User: The target is a putative hydrolase of the HAD superfamily, from Eubacteriales.

Target sequence: MRGIVFDIDDTLYCRQDMLVKAAEIVLGVKIDDWREFIRIFYEKSDMNMAGLESGAVSTRDTNGWRYNETFRILGLPYEPKDGGLAADAYLELQSHMFISDSLAKVLDKLASDPNVRLGILTAGESKHQWNKVDMLGLDRWFDRRNIVVTGDTPYTKPDVNLCRMMESRLDLTPSDLWMIGDSYKHDITGAISAGWHTLWINRRGLPSQEKDPDIIVLNDNELVAALSAL

Starting minibinder: DDDDDELKEIIDEMLEEFDELIEEIMEEALEILKEIKEIYGLSDDEFKKIWLKIVVFLYYINLNFVQFLDKIEDDFDDDD

The predicted pose of the binder on its target:
């Protein structure tokens, strides 16, 4: 009996593609070095987390600022209003999010396997993350009782208590559980601390880490292949 | 060339033609929206909102077409 637990963002759908596409729509250019764009954009995410968590600043204004900083650092031609427009374009792209066909095929196979139990452990504000569950149609593969949103709990990633909650919901021990996630810091470290197996999706090409995941994949094709082999 | 190479060439041509068609639709939609803005007095914010929705809609139509052709190519692959 195995438990396979997924993060949502950048794991079940590629948020990075939409972030870059939003910028391309607003600026009217192609961004060839999309990995550098994403690196800078994610680096800026930590600079206003207290205000974002408290609600003192909006997600739209925070992302607008992150876009403008990324445009500035990369030397892209932009106007100050473009960051906010890119944030708007990103939200519009996100409203059409979907599970790729290749991933859907693997999830169909896993969900039909009587030796597999599926779960989701996702970080974020409750209403926002449950809306993603609905928009991506995750009910097709995941029982809602096995979905943990950190905004519904007193914990945040990488708190090991989130893993303990999931162990109880899936009725499995740590050695039977896999965490599938893109964030080493938030997904993988918590799962390692809990004694779970780990699959890290390192699509940004981050350097070696303190503790080795069981499996490292670099892109969606490798993820699908690795999941098929579990 | 054998059948696999010929299929790939046909698919590539279809993708290129579809991309050109999407660009033509986008250009026409922009001109129509500009006329609507003048006739009905849309604000700049209203115009930008509608335009972003049109562009994103067309982007997803194009993406779905690409994925559809990928499925067709996979269905003719004997090794899969």

Advisor: All structures and binding changes here are computed predictions, not measurements.

User: The first round mutates the binder: L to W at position 52, V to Y at position 56, Y to D at position 59 and Y to Q at position 60. Does binding improve?

Advisor: No, predicted binding declines, so the starting design remains the parent, the best so far. The original residues cover a target patch including A89, L93 and F98. The variant cannot be placed reliably, leaving the cause unclear.

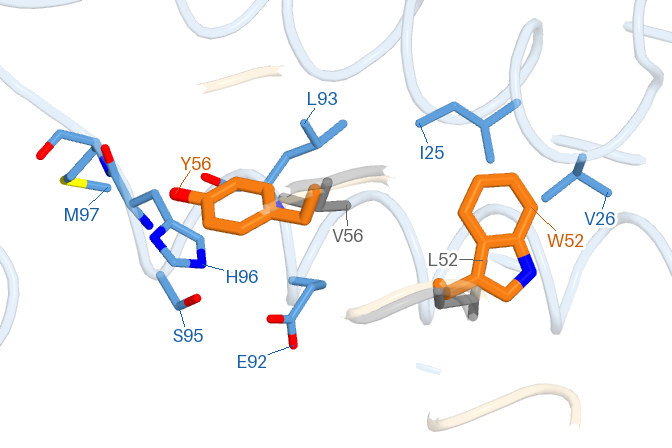
Mutations to W52 and Y56 near target I25, E92 and L93, with old side chains gray, new ones orange and the target blue. Dashes in these pictures mark polar contacts in a single prediction; the description keeps to bonds found in a majority of the models.

User: What is the net effect of V to T at position 56, Y to D at position 60, L to H at position 63 and Q to E at position 67?

Advisor: A predicted loss. No dependable pose emerges, but these more polar side chains may suit the target's hydrophobic L93 and F98 poorly.

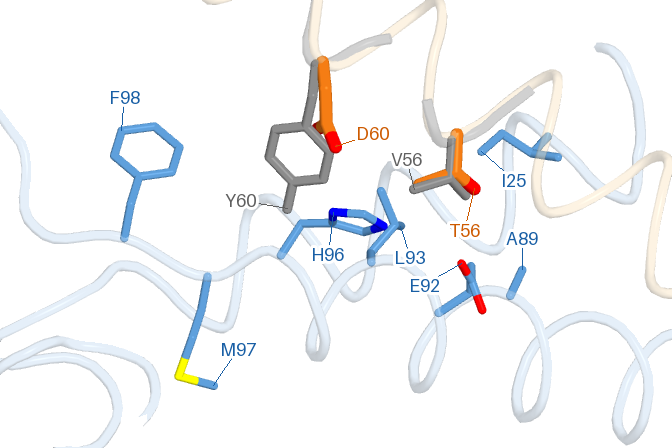
Mutations to D60 and T56 near target L93, H96 and F98.

User: How do I to V at position 36, L to I at position 52, Y to V at position 60 and Q to N at position 67 alter recognition?

Advisor: Predicted recognition improves greatly, making this the parent. The binder shifts: I52 meets target I25, V26 and L85, whereas L52 met D88 and A89. V60 retains only target H96, N67 keeps F98, and V36 makes no lasting contact. Binder D45 and K48 gain salt bridges to target K81 and D82, while K53 loses its bridge to E92. The more hydrophobic seat for I52 may help, though no mutation is isolated.

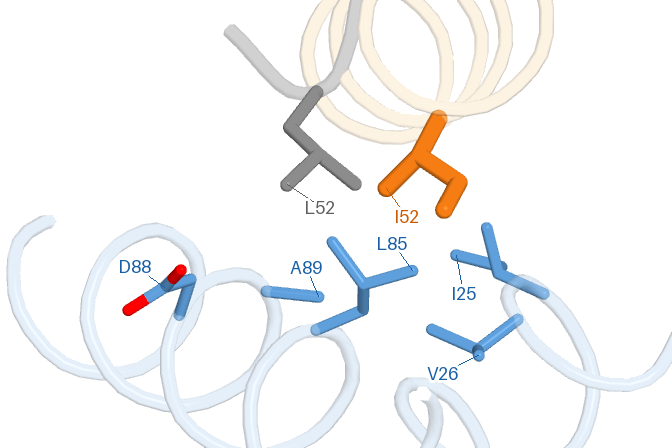
Mutation to I52 near target I25, V26 and L85.

User: Do D to A at position 45 and N to H at position 67 improve on the parent?

Advisor: No, predicted binding is on a par, and the parent stays. H67 still touches target F98. A45 gives up the salt bridge to target K81, suggesting that bridge is dispensable.

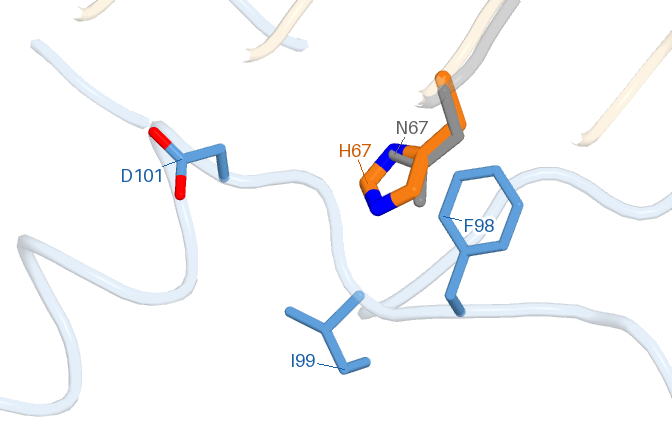
Mutation to H67 near target F98 and D101.

User: What is the net effect of V to L at position 55, V to I at position 56, N to Q at position 62 and N to R at position 64?

Advisor: A predicted gain, and all four carry forward. L55 keeps target I25, while I56 leaves it but retains A89, E92 and L93. Q62 has no stable contact. R64 and binder L63 now reach target F98, K53 regains its bridge to E92, and N67 hydrogen-bonds to the target's D101 backbone. Fuller coverage of the F98 ring plausibly contributes.

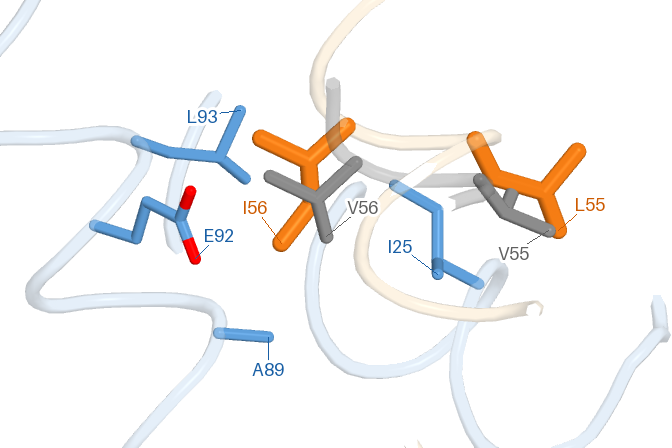
Mutations to I56 and L55 near target I25, A89 and L93.

User: How does recognition respond to D to E at position 45 and K to L at position 48?

Advisor: It worsens in the model. The salt bridges to target K81 and D82 disappear, along with K48's hydrogen bond to the target's V26 backbone. Since removing D45 is tolerated earlier, losing lysine's charged tip is the likelier cause.

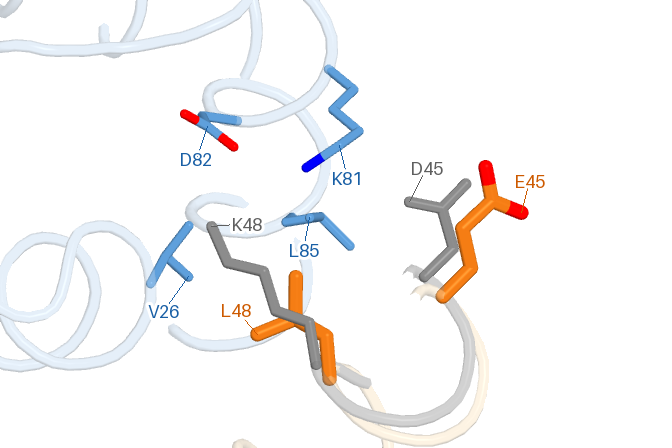
Mutations to L48 and E45 near target V26, K81 and D82.

User: Is binding better with K to L at position 49, R to P at position 64, K to V at position 71 and D to E at position 74?

Advisor: No, predicted binding declines sharply. L49 only grazes target L85, and P64 loses F98. V71 adds target S102, which E74 merely brushes. Proline may also disrupt the binding helix, though its share is uncertain.

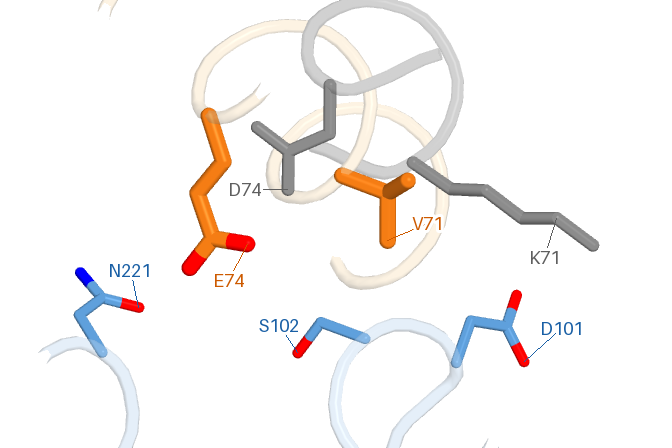
Mutations to E74 and V71 near target D101, S102 and N221.

User: What is the net result of D to L at position 4 and D to N at position 74?

Advisor: A predicted gain, giving a new parent. Binder D74 sits near the target's likewise negative D101, whereas neutral N74 hydrogen-bonds to D101 and S102 and rests against K105. Position 4 makes no lasting contact, so trading repulsion for hydrogen bonds probably explains the gain.

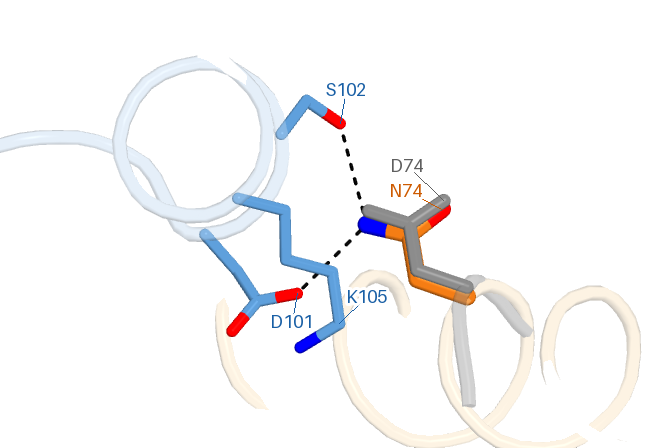
Mutation to N74 near target D101, S102 and K105.

User: How do K to G at position 49 and I to L at position 52 affect recognition?

Advisor: Predicted recognition worsens. L52 keeps the same target partners, but G49 loses target L85, and binder K48 stops packing against V26. Glycine may loosen the helix, or leucine may fit less well.

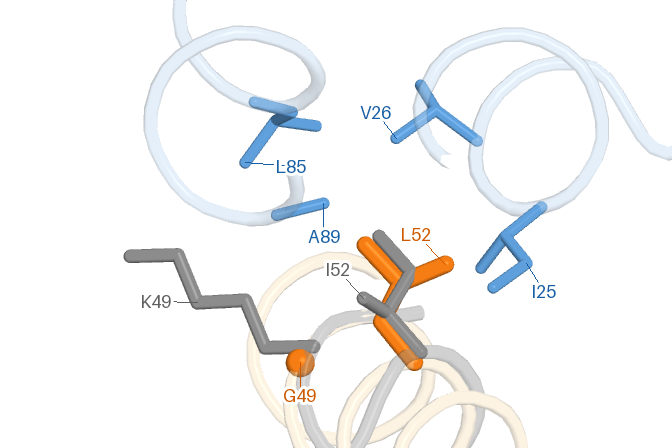
Mutations to L52 and G49 near target I25, V26 and L85.

User: Do I to L at position 11 and D to E at position 70 improve binding?

Advisor: No, predicted binding is level, so the parent stands. E70 avoids the repulsion from target D101 and swaps a backbone hydrogen bond from S102 to D101, apparently an even trade. Position 11 has no steady partner.

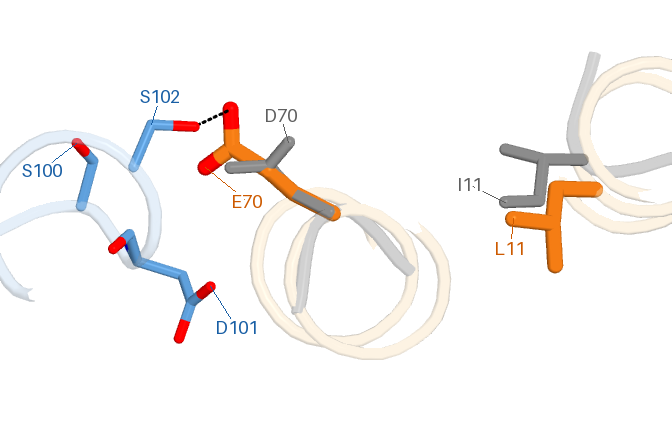
Mutations to E70 and L11, with target S100, D101 and S102.

User: What is the net effect of D to N at position 19, I to L at position 22, K to E at position 34 and V to K at position 66?

Advisor: None is predicted, and nothing carries forward. These positions never steadily engage the target. Binder D70 loses both a hydrogen bond to target S102 and its repulsion from D101.

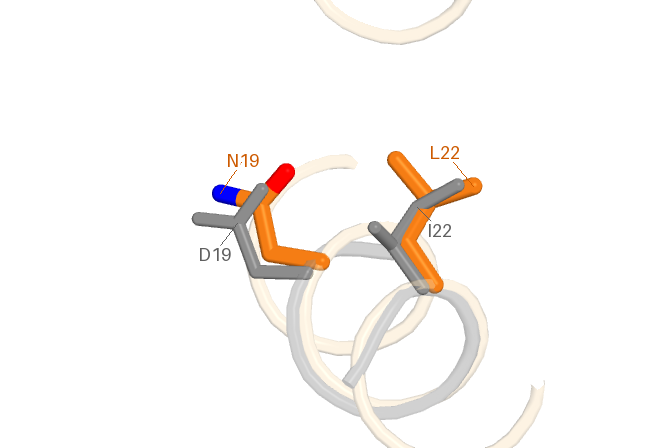
Mutations to N19 and L22.

User: How does recognition change with I to N at position 56, Y to R at position 59, N to L at position 67 and D to E at position 78?

Advisor: It is predicted to worsen greatly. Without a trustworthy pose, the new contacts are unknown. Replacing I56 and Y59 may uncover target L93, and leucine lacks N67's hydrogen-bonding amide.

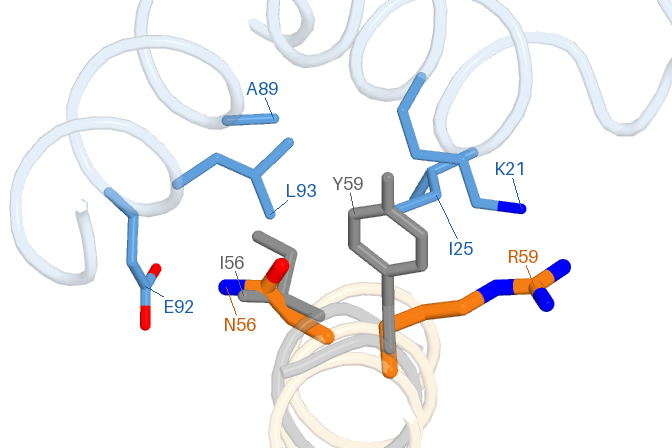
Mutations to N56 and R59 near target K21, E92 and L93.

User: Does binding improve with I to P at position 52, I to M at position 56, Y to K at position 59 and R to K at position 64?

Advisor: No, predicted binding falls steeply. The binder's placement is uncertain, but P52 could distort the helix, and K59 could repel target K21, which the tyrosine lies against.

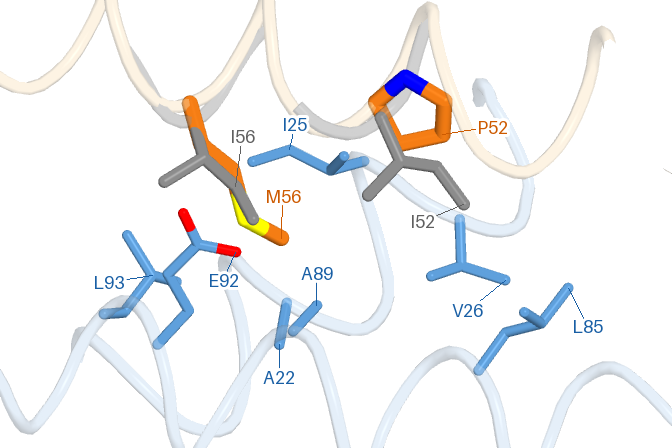
Mutations to M56 and P52 near target I25, L85 and L93.

User: What is the net result of L to F at position 21 and D to E at position 70?

Advisor: No net effect is predicted, and neither is kept. E70 again hydrogen-bonds to target S102 and the D101 backbone, while binder position 21 stays out of the interface.

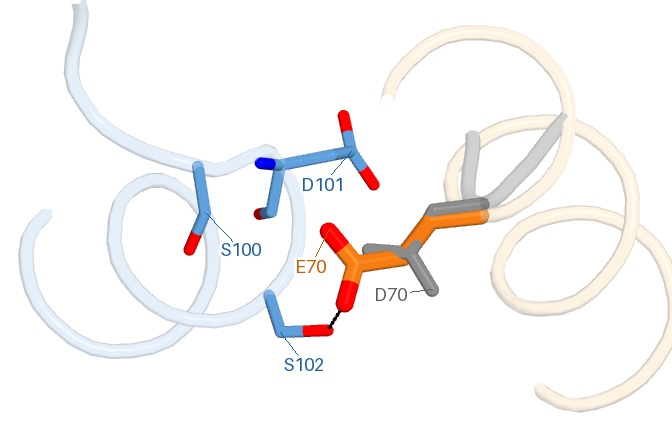
Mutation to E70 near target S100, D101 and S102.

User: How do K to L at position 48, Y to S at position 59, N to E at position 67 and D to E at position 75 alter recognition?

Advisor: Modelled recognition worsens greatly. L48 and E75 lose salt bridges to target D82 and K105, E67 loses the hydrogen bond to D101, and small S59 scarcely reaches K21 and L93. Neighbouring binder residues also release target L85 and L93. New contacts, including those with target H96 and M97, apparently cannot compensate.

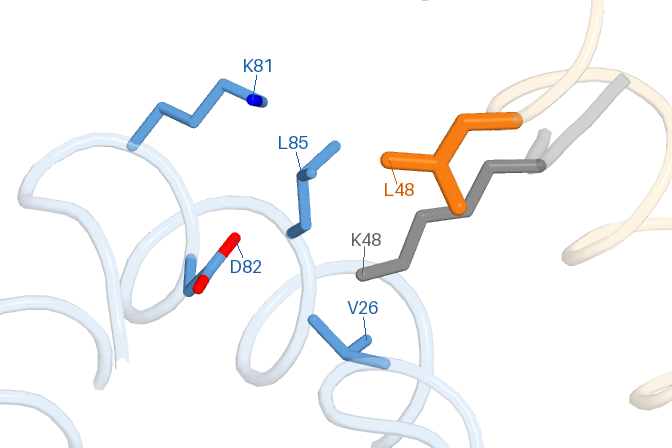
Mutation to L48 near target V26, D82 and L85.

User: Is binding better with D to E at position 5 and M to E at position 26?

Advisor: No, predicted binding is comparable, and the parent stays. Both lie on the binder's first helix, without stable target contacts before or after.

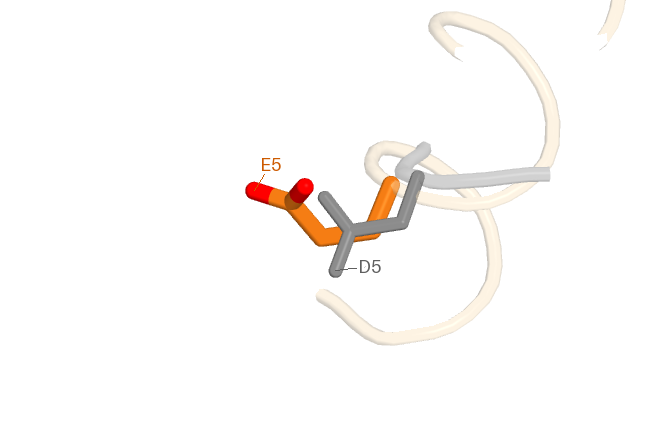
Mutation to E5.

User: What is the net effect of D to S at position 1 and A to L at position 29?

Advisor: None is predicted, so neither is adopted. Neither position engages the target. Binder D70 again sheds a hydrogen bond and a repulsion, which may cancel.

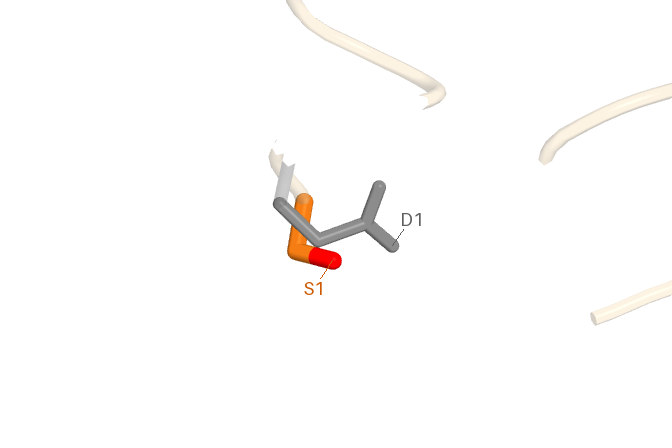
Mutation to S1.

User: How does recognition respond to M to K at position 26, E to K at position 35, K to S at position 53 and Y to H at position 59?

Advisor: Predicted recognition is essentially unchanged this round, and the parent stands. S53 loses the salt bridge to target E92, and H59 keeps K21 but not L93, suggesting that the bridge is optional and a smaller ring can serve. Binder positions 26 and 35 remain outside the interface.

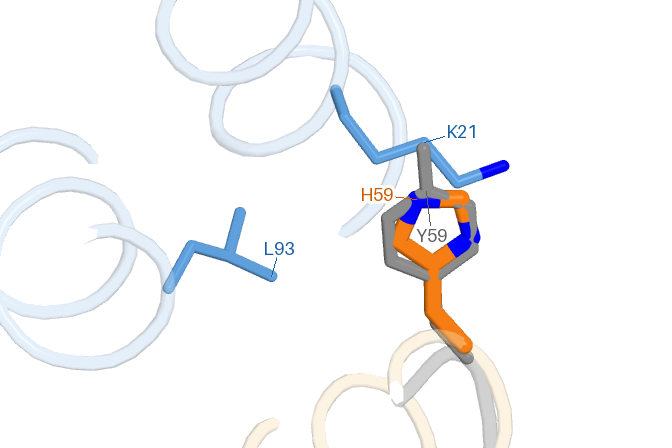
Mutation to H59 near target K21 and L93.

User: Which design is best overall, and what does this target want?

Advisor: The round eight design, predicted to bind far better than the start: DDDLDELKEIIDEMLEEFDELIEEIMEEALEILKEVKEIYGLSDDEFKKIWIKILIFLYVIQLRFVNFLDKIENDFDDDD

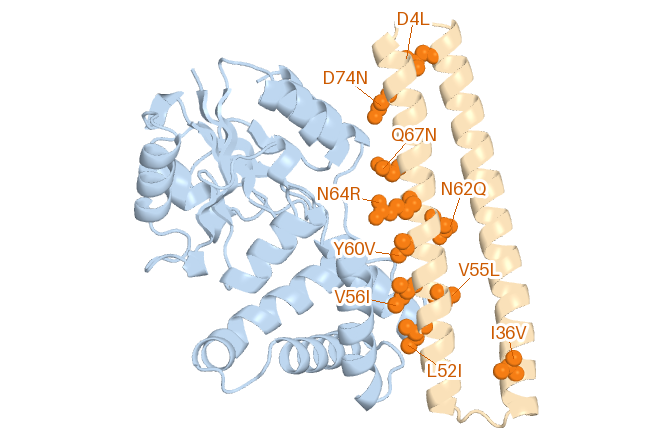
The final complex, with the target pale blue, the binder pale orange and mutated side chains as orange spheres.

The predictions favor a hydrophobic centre on the binder's second helix: I52, L55 and I56 against target I25, V26, L85, A89 and L93, with a ring at position 59 beside K21. Further along, binder V60 meets target H96, while L63 and R64 cover F98.

At the edges they favor polar partners: positive K48 for target D82, and neutral amides at positions 67 and 74 that hydrogen-bond around target D101.

They disfavor proline or glycine in this helix, polar replacements at 56, charged or small residues at 59, leucine at 48 and an acid at 74. Because the mutations come in groups, these individual preferences remain inferences.